# Mutating a nanobody's CDR3 against archaeal transcription factor E

The target was the HTH TFE/IIEalpha-type domain of transcription factor E from Saccharolobus solfataricus.

Target: AEDLFINLAKSLLGDDVIDVLRILLDKGTEMTDEEIANQLNIKVNDVRKKLNLLEEQGFVSYRKTRDKDSGWFIYYWKPNIDQIN

Starting nanobody: EVQLVESGGGVVQPGRSLRLSCAASGFTLSSYYTHWVRQAPGKGLEWIGNIAIGGNTRYNPSLKSLVTISRDDSTNTLYLQMNSLRAEDTAIYYCARDSYNRGYLIPGDLDYWGKGTLVTVSS

The target site combined a largely polar helical face (Val44, Asn45, Arg48, Lys49, Asn52), strands rich in aromatic residues (Lys64, Arg66, Gly71, Trp72, Phe73, Tyr75, Trp77) and a loop (Asp69, Ser70).

All structures and outcomes here were computed, not measured. Numbering is sequential along each chain and follows no antibody scheme. Every mutation lay in the binder's CDR3 loop, and each mutant was compared with the reference, the best design so far. The first reference was the starting nanobody, which had no reliable pose on the target.

## Y104W and P107W

Binder Tyr104 and Pro107, whose contacts were unknown, both became tryptophan. The pair was computed to be unfavorable and was dropped. The mutant also lacked a reliable pose, leaving no structural explanation.

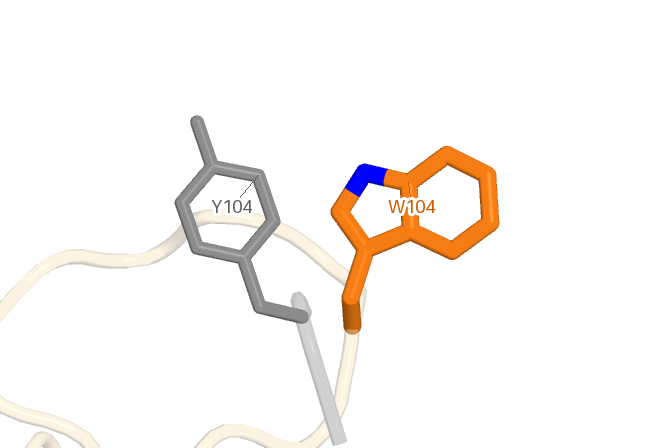
Y104W with the old binder overlaid on the new pose, the old side chain gray and the new orange; target residues, blue in close-ups, were too distant to draw. In every panel, a dashed line is a polar contact in that particular model; only those that persist from model to model count as bonds in the text.

## R102F

Binder Arg102, with no assignable partner, traded its charge for a phenyl ring. The modelled interface deteriorated, so arginine stayed. Neither design could be placed well enough to show why.

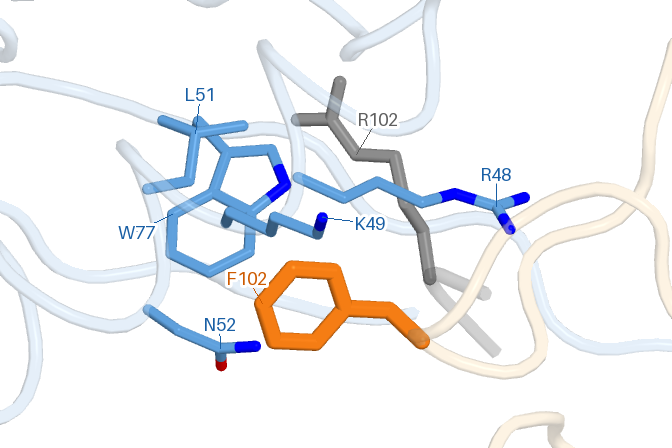
R102F near target Arg48, Lys49 and Asn52, with the old binder overlaid on the new pose.

## L105F

Phenylalanine replaced binder Leu105, another residue without defined contacts. This mutation was computed to be unfavorable and was discarded. The pose remained too uncertain to suggest a cause.

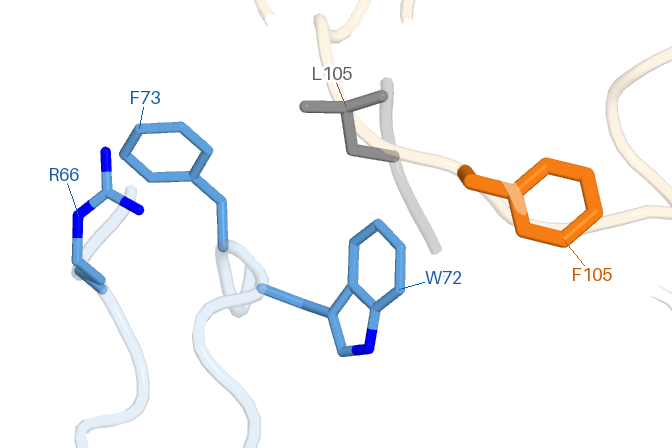
L105F beside target Arg66, Trp72 and Phe73.

## G108S

Binder Gly108, whose contacts were likewise unresolved, became serine. The modelled interface improved, and this mutant became the reference. In the pose that emerged, Ser108 rested against target Val44 and its backbone hydrogen-bonded to target Asn45. Serine is less flexible than glycine and may have steadied the loop against the helix.

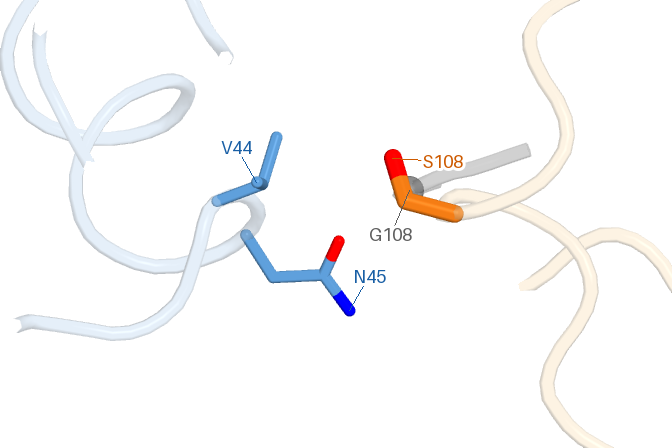
G108S beside target Val44 and Asn45.

## L105I and I106V

Binder Leu105, which lay against target Phe73 and paired with its backbone, became isoleucine. Binder Ile106, touching target Arg48 and Tyr75, became valine. Together they were computed to be favorable, and both were carried forward.

Ile105 kept the Phe73 interactions and also reached target Trp72. Val106 touched only Tyr75, while binder Asp109 gained a salt bridge to Arg48. Beta-branching at 105 may have suited the strand-like pairing, but neither mutation could be credited alone.

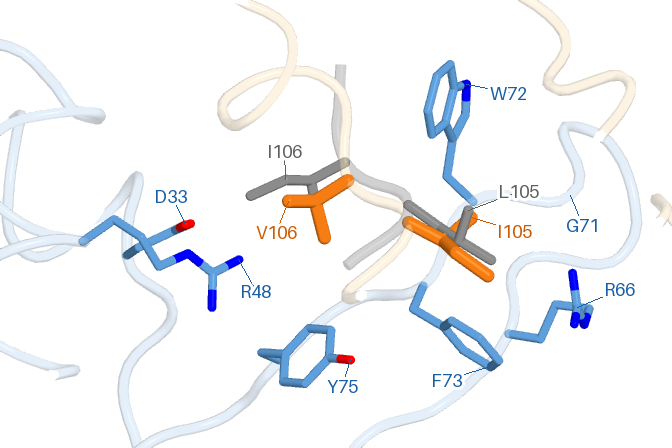
L105I and I106V among target Arg48, Trp72, Phe73 and Tyr75.

## V106Y

Binder Val106, resting on target Tyr75, was enlarged to tyrosine. The modelled interface held about level, so valine remained. Tyr106 touched target Asp33, Arg48 and Tyr75 and hydrogen-bonded to Glu34. However, binder Tyr104 lost its contact with Arg48 and its hydrogen bond to target Asn52, which plausibly cancelled the gain.

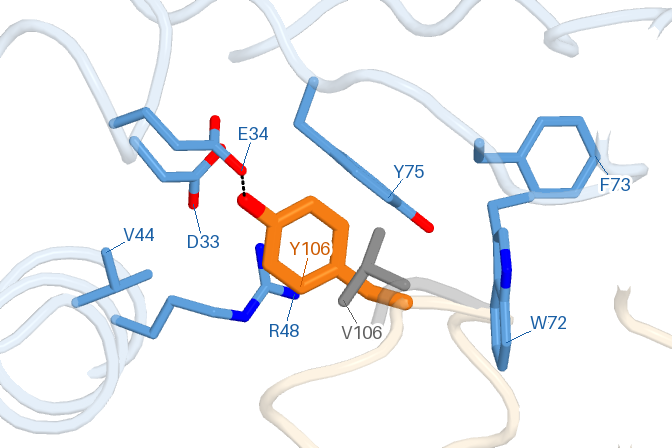
V106Y with target Asp33, Glu34, Arg48 and Tyr75.

## Y100T and S108G

Threonine replaced binder Tyr100, which leaned on target Lys49, and glycine replaced Ser108, whose backbone bonded to target Asn45. The combination was computed to be roughly neutral and was not kept.

Both new residues only grazed the helix, and binder Tyr104 lost its interactions with target Arg48 and Asn52. New contacts may have compensated: binder Arg102 formed a salt bridge with target Glu55, Tyr104 met target Tyr62, and binder framework Leu45 met target Trp72.

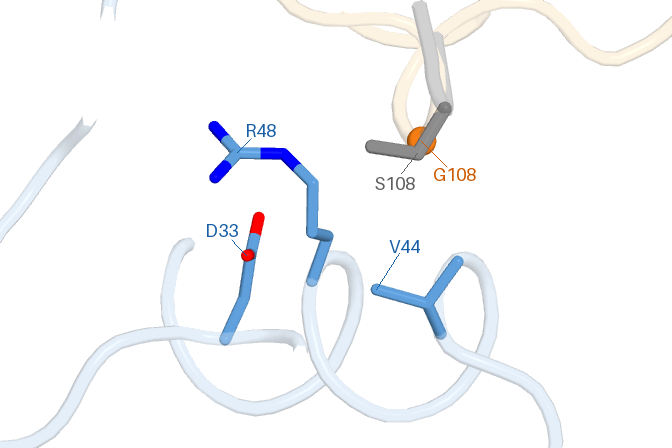
S108G near target Asp33, Val44 and Arg48.

## I105P and V106Y

Binder Ile105, which touched target Trp72 and paired with Phe73, became proline, while Val106, on target Tyr75, became tyrosine. The modelled interface deteriorated, and the reference stood. No dependable pose remained. Because V106Y alone had been neutral, proline was the likelier cause: it lacks the amide hydrogen that backbone pairing can require.

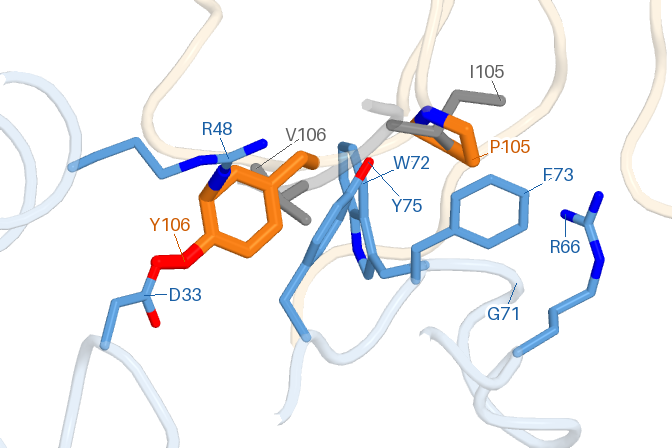
I105P and V106Y with target Trp72, Phe73 and Tyr75.

## Y104W

Tryptophan replaced binder Tyr104, which contacted target Arg48 and Tyr75 and hydrogen-bonded to Asn52 and, through its backbone, to Tyr75. The computed effect was about neutral, and tyrosine stayed. Trp104 lost those bonds but lay against target Tyr62, Tyr75 and Trp77, while binder Tyr100 and Ser108 gained hydrogen bonds to Arg48. These gains may have balanced the losses and the approach of binder Arg102 to the like-charged Arg48.

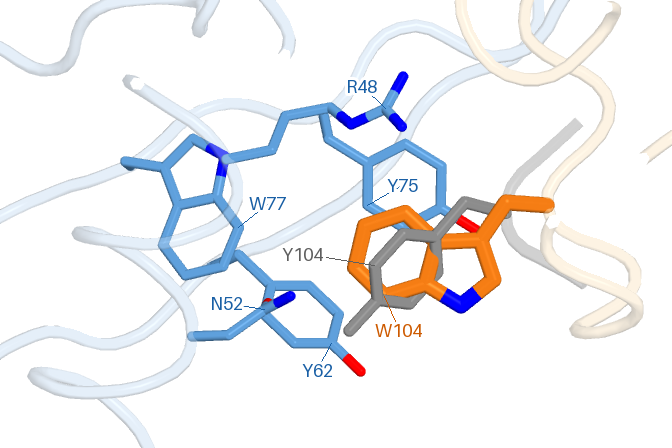
Y104W among target Asn52, Tyr62, Tyr75 and Trp77.

## P107R

Binder Pro107, seated on target Trp72, became arginine. The modelled interface was essentially no better or worse, so proline was retained. Arg107 still met Trp72, binder Arg102 formed a salt bridge to target Glu55, and Val106 reached target Arg48. Losing proline's rigidity perhaps offset these additions.

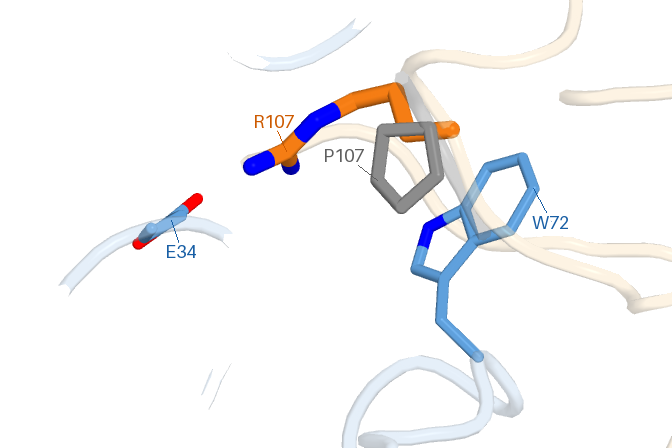
P107R beside target Glu34 and Trp72.

## Y100G

This mutation removed the binder Tyr100 side chain that lay against target Lys49. It was computed to make little difference and was not adopted. Gly100 made no lasting contact, but binder Arg102 gained a hydrogen bond to the target Asn52 backbone and a salt bridge to Glu55, possibly making up for the missing ring.

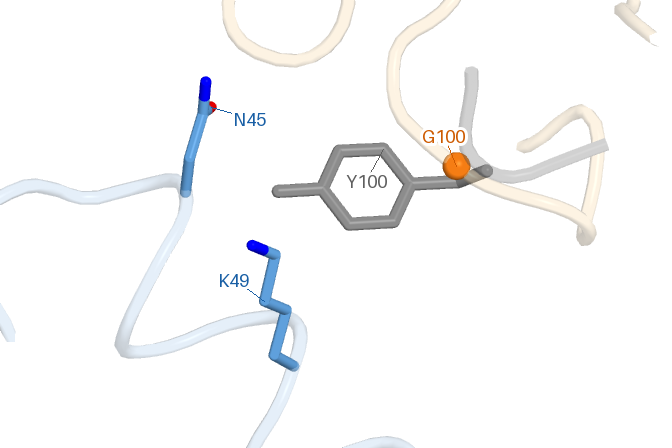
Y100G near target Asn45 and Lys49.

## R102F on the Ile105, Val106, Ser108 loop

Binder Arg102, now touching target Asn52 and forming a salt bridge with Glu56, was changed to phenylalanine. The modelled interface improved greatly, making this mutant the reference.

Phe102 lay against target Lys49 and Asn52. Binder Tyr104 gained contact with target Trp77, and the backbone hydrogen bond to target Tyr75 passed from Tyr104 to Ile105. A neutral ring probably suited lysine's aliphatic stem, and this basic helical face, better than another positive charge. The same mutation had been unfavorable in the starting nanobody, suggesting that the loop first needed a settled position.

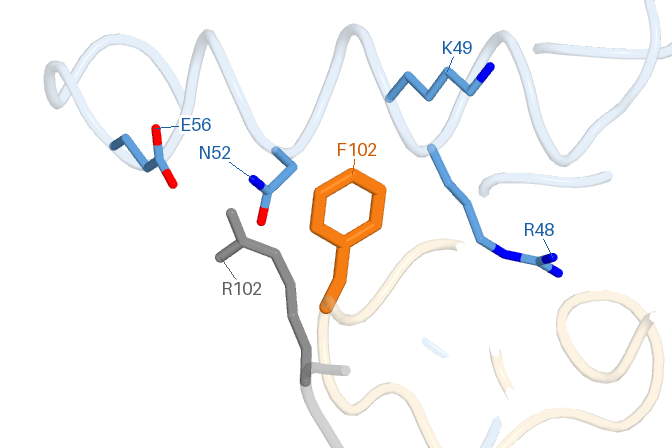
R102F with target Arg48, Lys49, Asn52 and Glu56.

## Y104K and L110V

Lysine replaced binder Tyr104, which engaged target Arg48, Asn52, Tyr75 and Trp77, and valine replaced Leu110, which touched target Trp72. The pair was computed to be strongly unfavorable and was rejected. The binder could no longer be placed reliably. Lost aromatic packing, a positive charge near Arg48 and a shorter reach toward Trp72 could all have contributed.

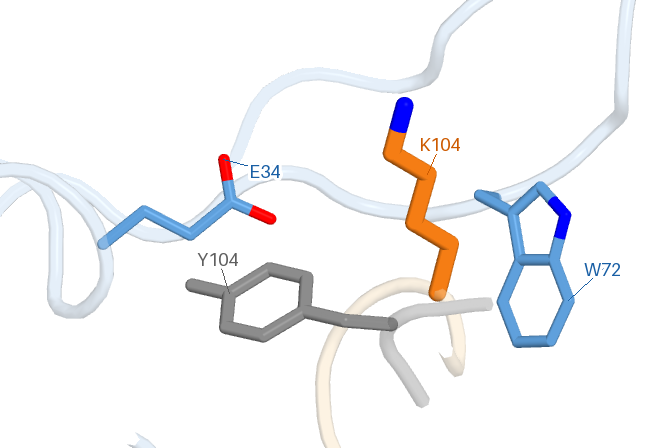
Y104K near target Glu34 and Trp72, with the old binder overlaid on the new pose.

## P107R alongside Phe102

Binder Pro107, still on target Trp72, again became arginine. This time the modelled interface deteriorated, and proline stayed. Arg107 preserved the Trp72 contact and binder Asp109 added packing against target Arg48, so the contacts did not explain the decline.

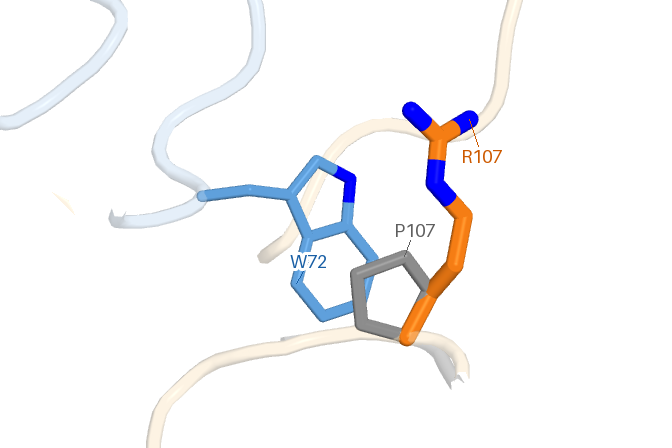
P107R beside target Trp72.

## Y104L

Binder Tyr104, set against target Arg48, Tyr75 and Trp77 and bonded to Asn52, became leucine. The modelled interface deteriorated sharply, and the mutant was dropped. Leu104 kept Arg48 and Tyr75 but reached neither Trp77 nor Asn52, and it took over the backbone bond to Tyr75 from binder Ile105. Hydrophobicity alone apparently could not replace a long, flat ring.

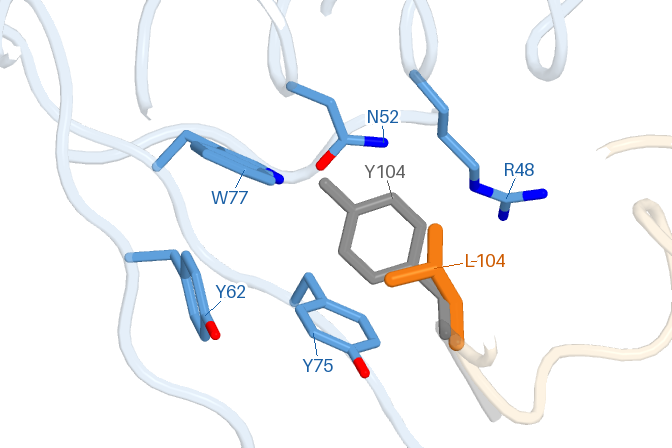
Y104L among target Arg48, Asn52, Tyr75 and Trp77.

## Y100M

Methionine replaced binder Tyr100, which now touched target Asn45 and Lys49. The mutation was computed to be unfavorable and was not kept. Met100 had the same partners, leaving the cause unclear. Even glycine had been tolerated here earlier, perhaps because binder Arg102 was then available to compensate.

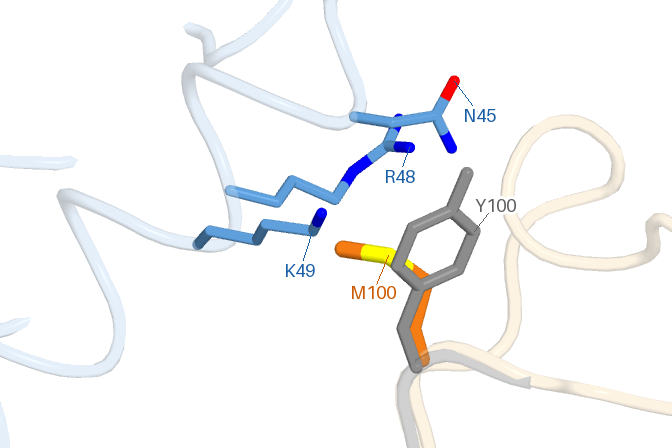
Y100M near target Asn45, Arg48 and Lys49.

## Y100E and V106W

Binder Tyr100, on target Asn45 and Lys49, became glutamate, and Val106, on target Arg48 and Tyr75, became tryptophan. A large deterioration of the modelled interface left the reference in place. The mutant had no trustworthy pose. Tryptophan may have crowded the site, or glutamate may have sacrificed useful packing; their effects could not be separated.

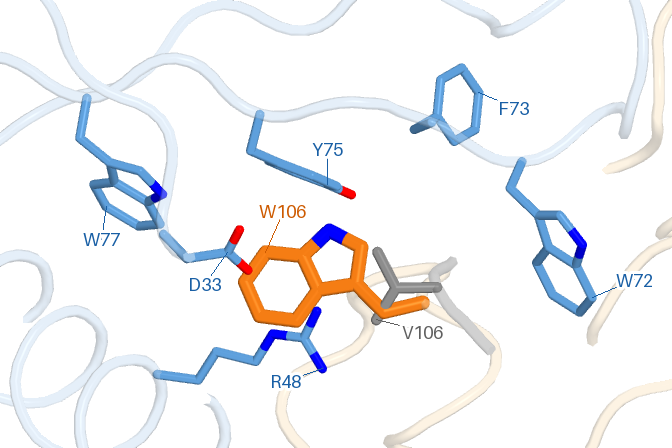
V106W with target Arg48, Trp72, Phe73 and Tyr75.

## P107Y

Tyrosine took the place of binder Pro107 against target Trp72. This was computed to be highly unfavorable, so proline remained. The pose became uncertain. Since flexible arginine had cost less, a bulky ring may have been hard to accommodate, beyond any loss of proline's backbone constraint.

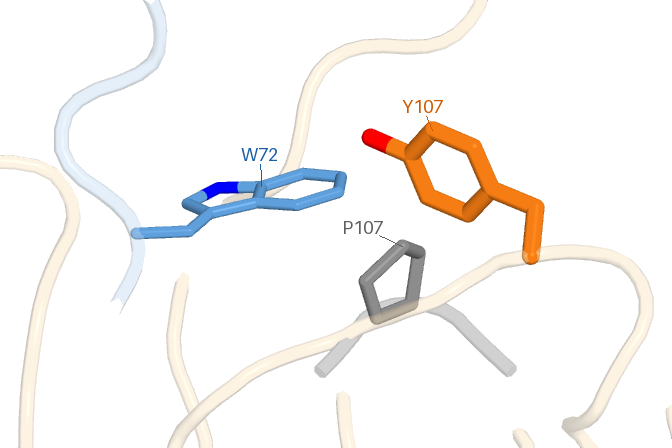
P107Y beside target Trp72.

## Y104F

This mutation removed only the hydroxyl of binder Tyr104, the residue bonded to target Asn52 and nestled against Arg48, Tyr75 and Trp77. The modelled interface deteriorated, and tyrosine was retained. Phe104 kept the packing but lost the hydrogen bond, and binder Arg58 approached the like-charged target Arg66. The bond probably mattered; tryptophan, in an earlier reference, may have offset its loss through broader packing.

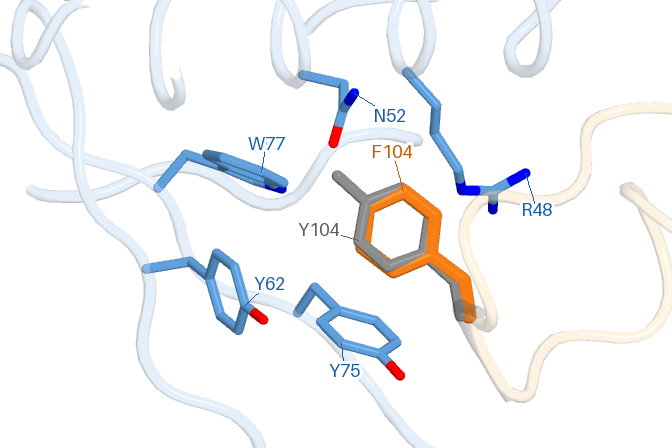
Y104F among target Arg48, Asn52, Tyr75 and Trp77.

## The final design: R102F, L105I, I106V and G108S

The best design carried these four mutations. It had a confidently modelled interface and was computed to be far more favorable than the start.

Final nanobody: EVQLVESGGGVVQPGRSLRLSCAASGFTLSSYYTHWVRQAPGKGLEWIGNIAIGGNTRYNPSLKSLVTISRDDSTNTLYLQMNSLRAEDTAIYYCARDSYNFGYIVPSDLDYWGKGTLVTVSS

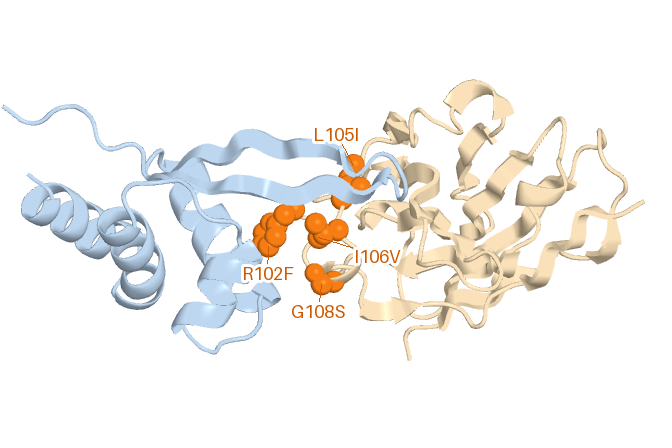
The final complex, with the target pale blue, the binder pale orange and side chains that differ from the start as orange spheres.

## What this target wants from a binder

The predictions favored a CDR3 spanning the target's helix and strands. Binder position 104 linked the two and called for a large aromatic residue, with tyrosine supplying both packing and a hydrogen bond to target Asn52. Along the helix, the models favored binder Tyr100 and, once the loop was settled, Phe102, both against target Lys49. Small, polar Ser108 and acidic Asp109 of the binder engaged target Asn45 and Arg48.

On the strands, the favored binder had beta-branched Ile105 and Val106, with the backbone of 105 free to bond to target Phe73 and Tyr75. Target Trp72 was surrounded by hydrophobic binder residues: Ile105, Pro107, Leu110 and framework Val37 and Trp47, the last also pairing with the backbone of target Ser70.

The predictions argued against leucine or phenylalanine at binder 104, methionine at 100, tyrosine or arginine at 107 and probably proline at 105. Y104K with L110V, and Y100E with V106W, were disfavored as pairs. Added contacts often brought no computed gain, and a mutation's value depended on the loop around it.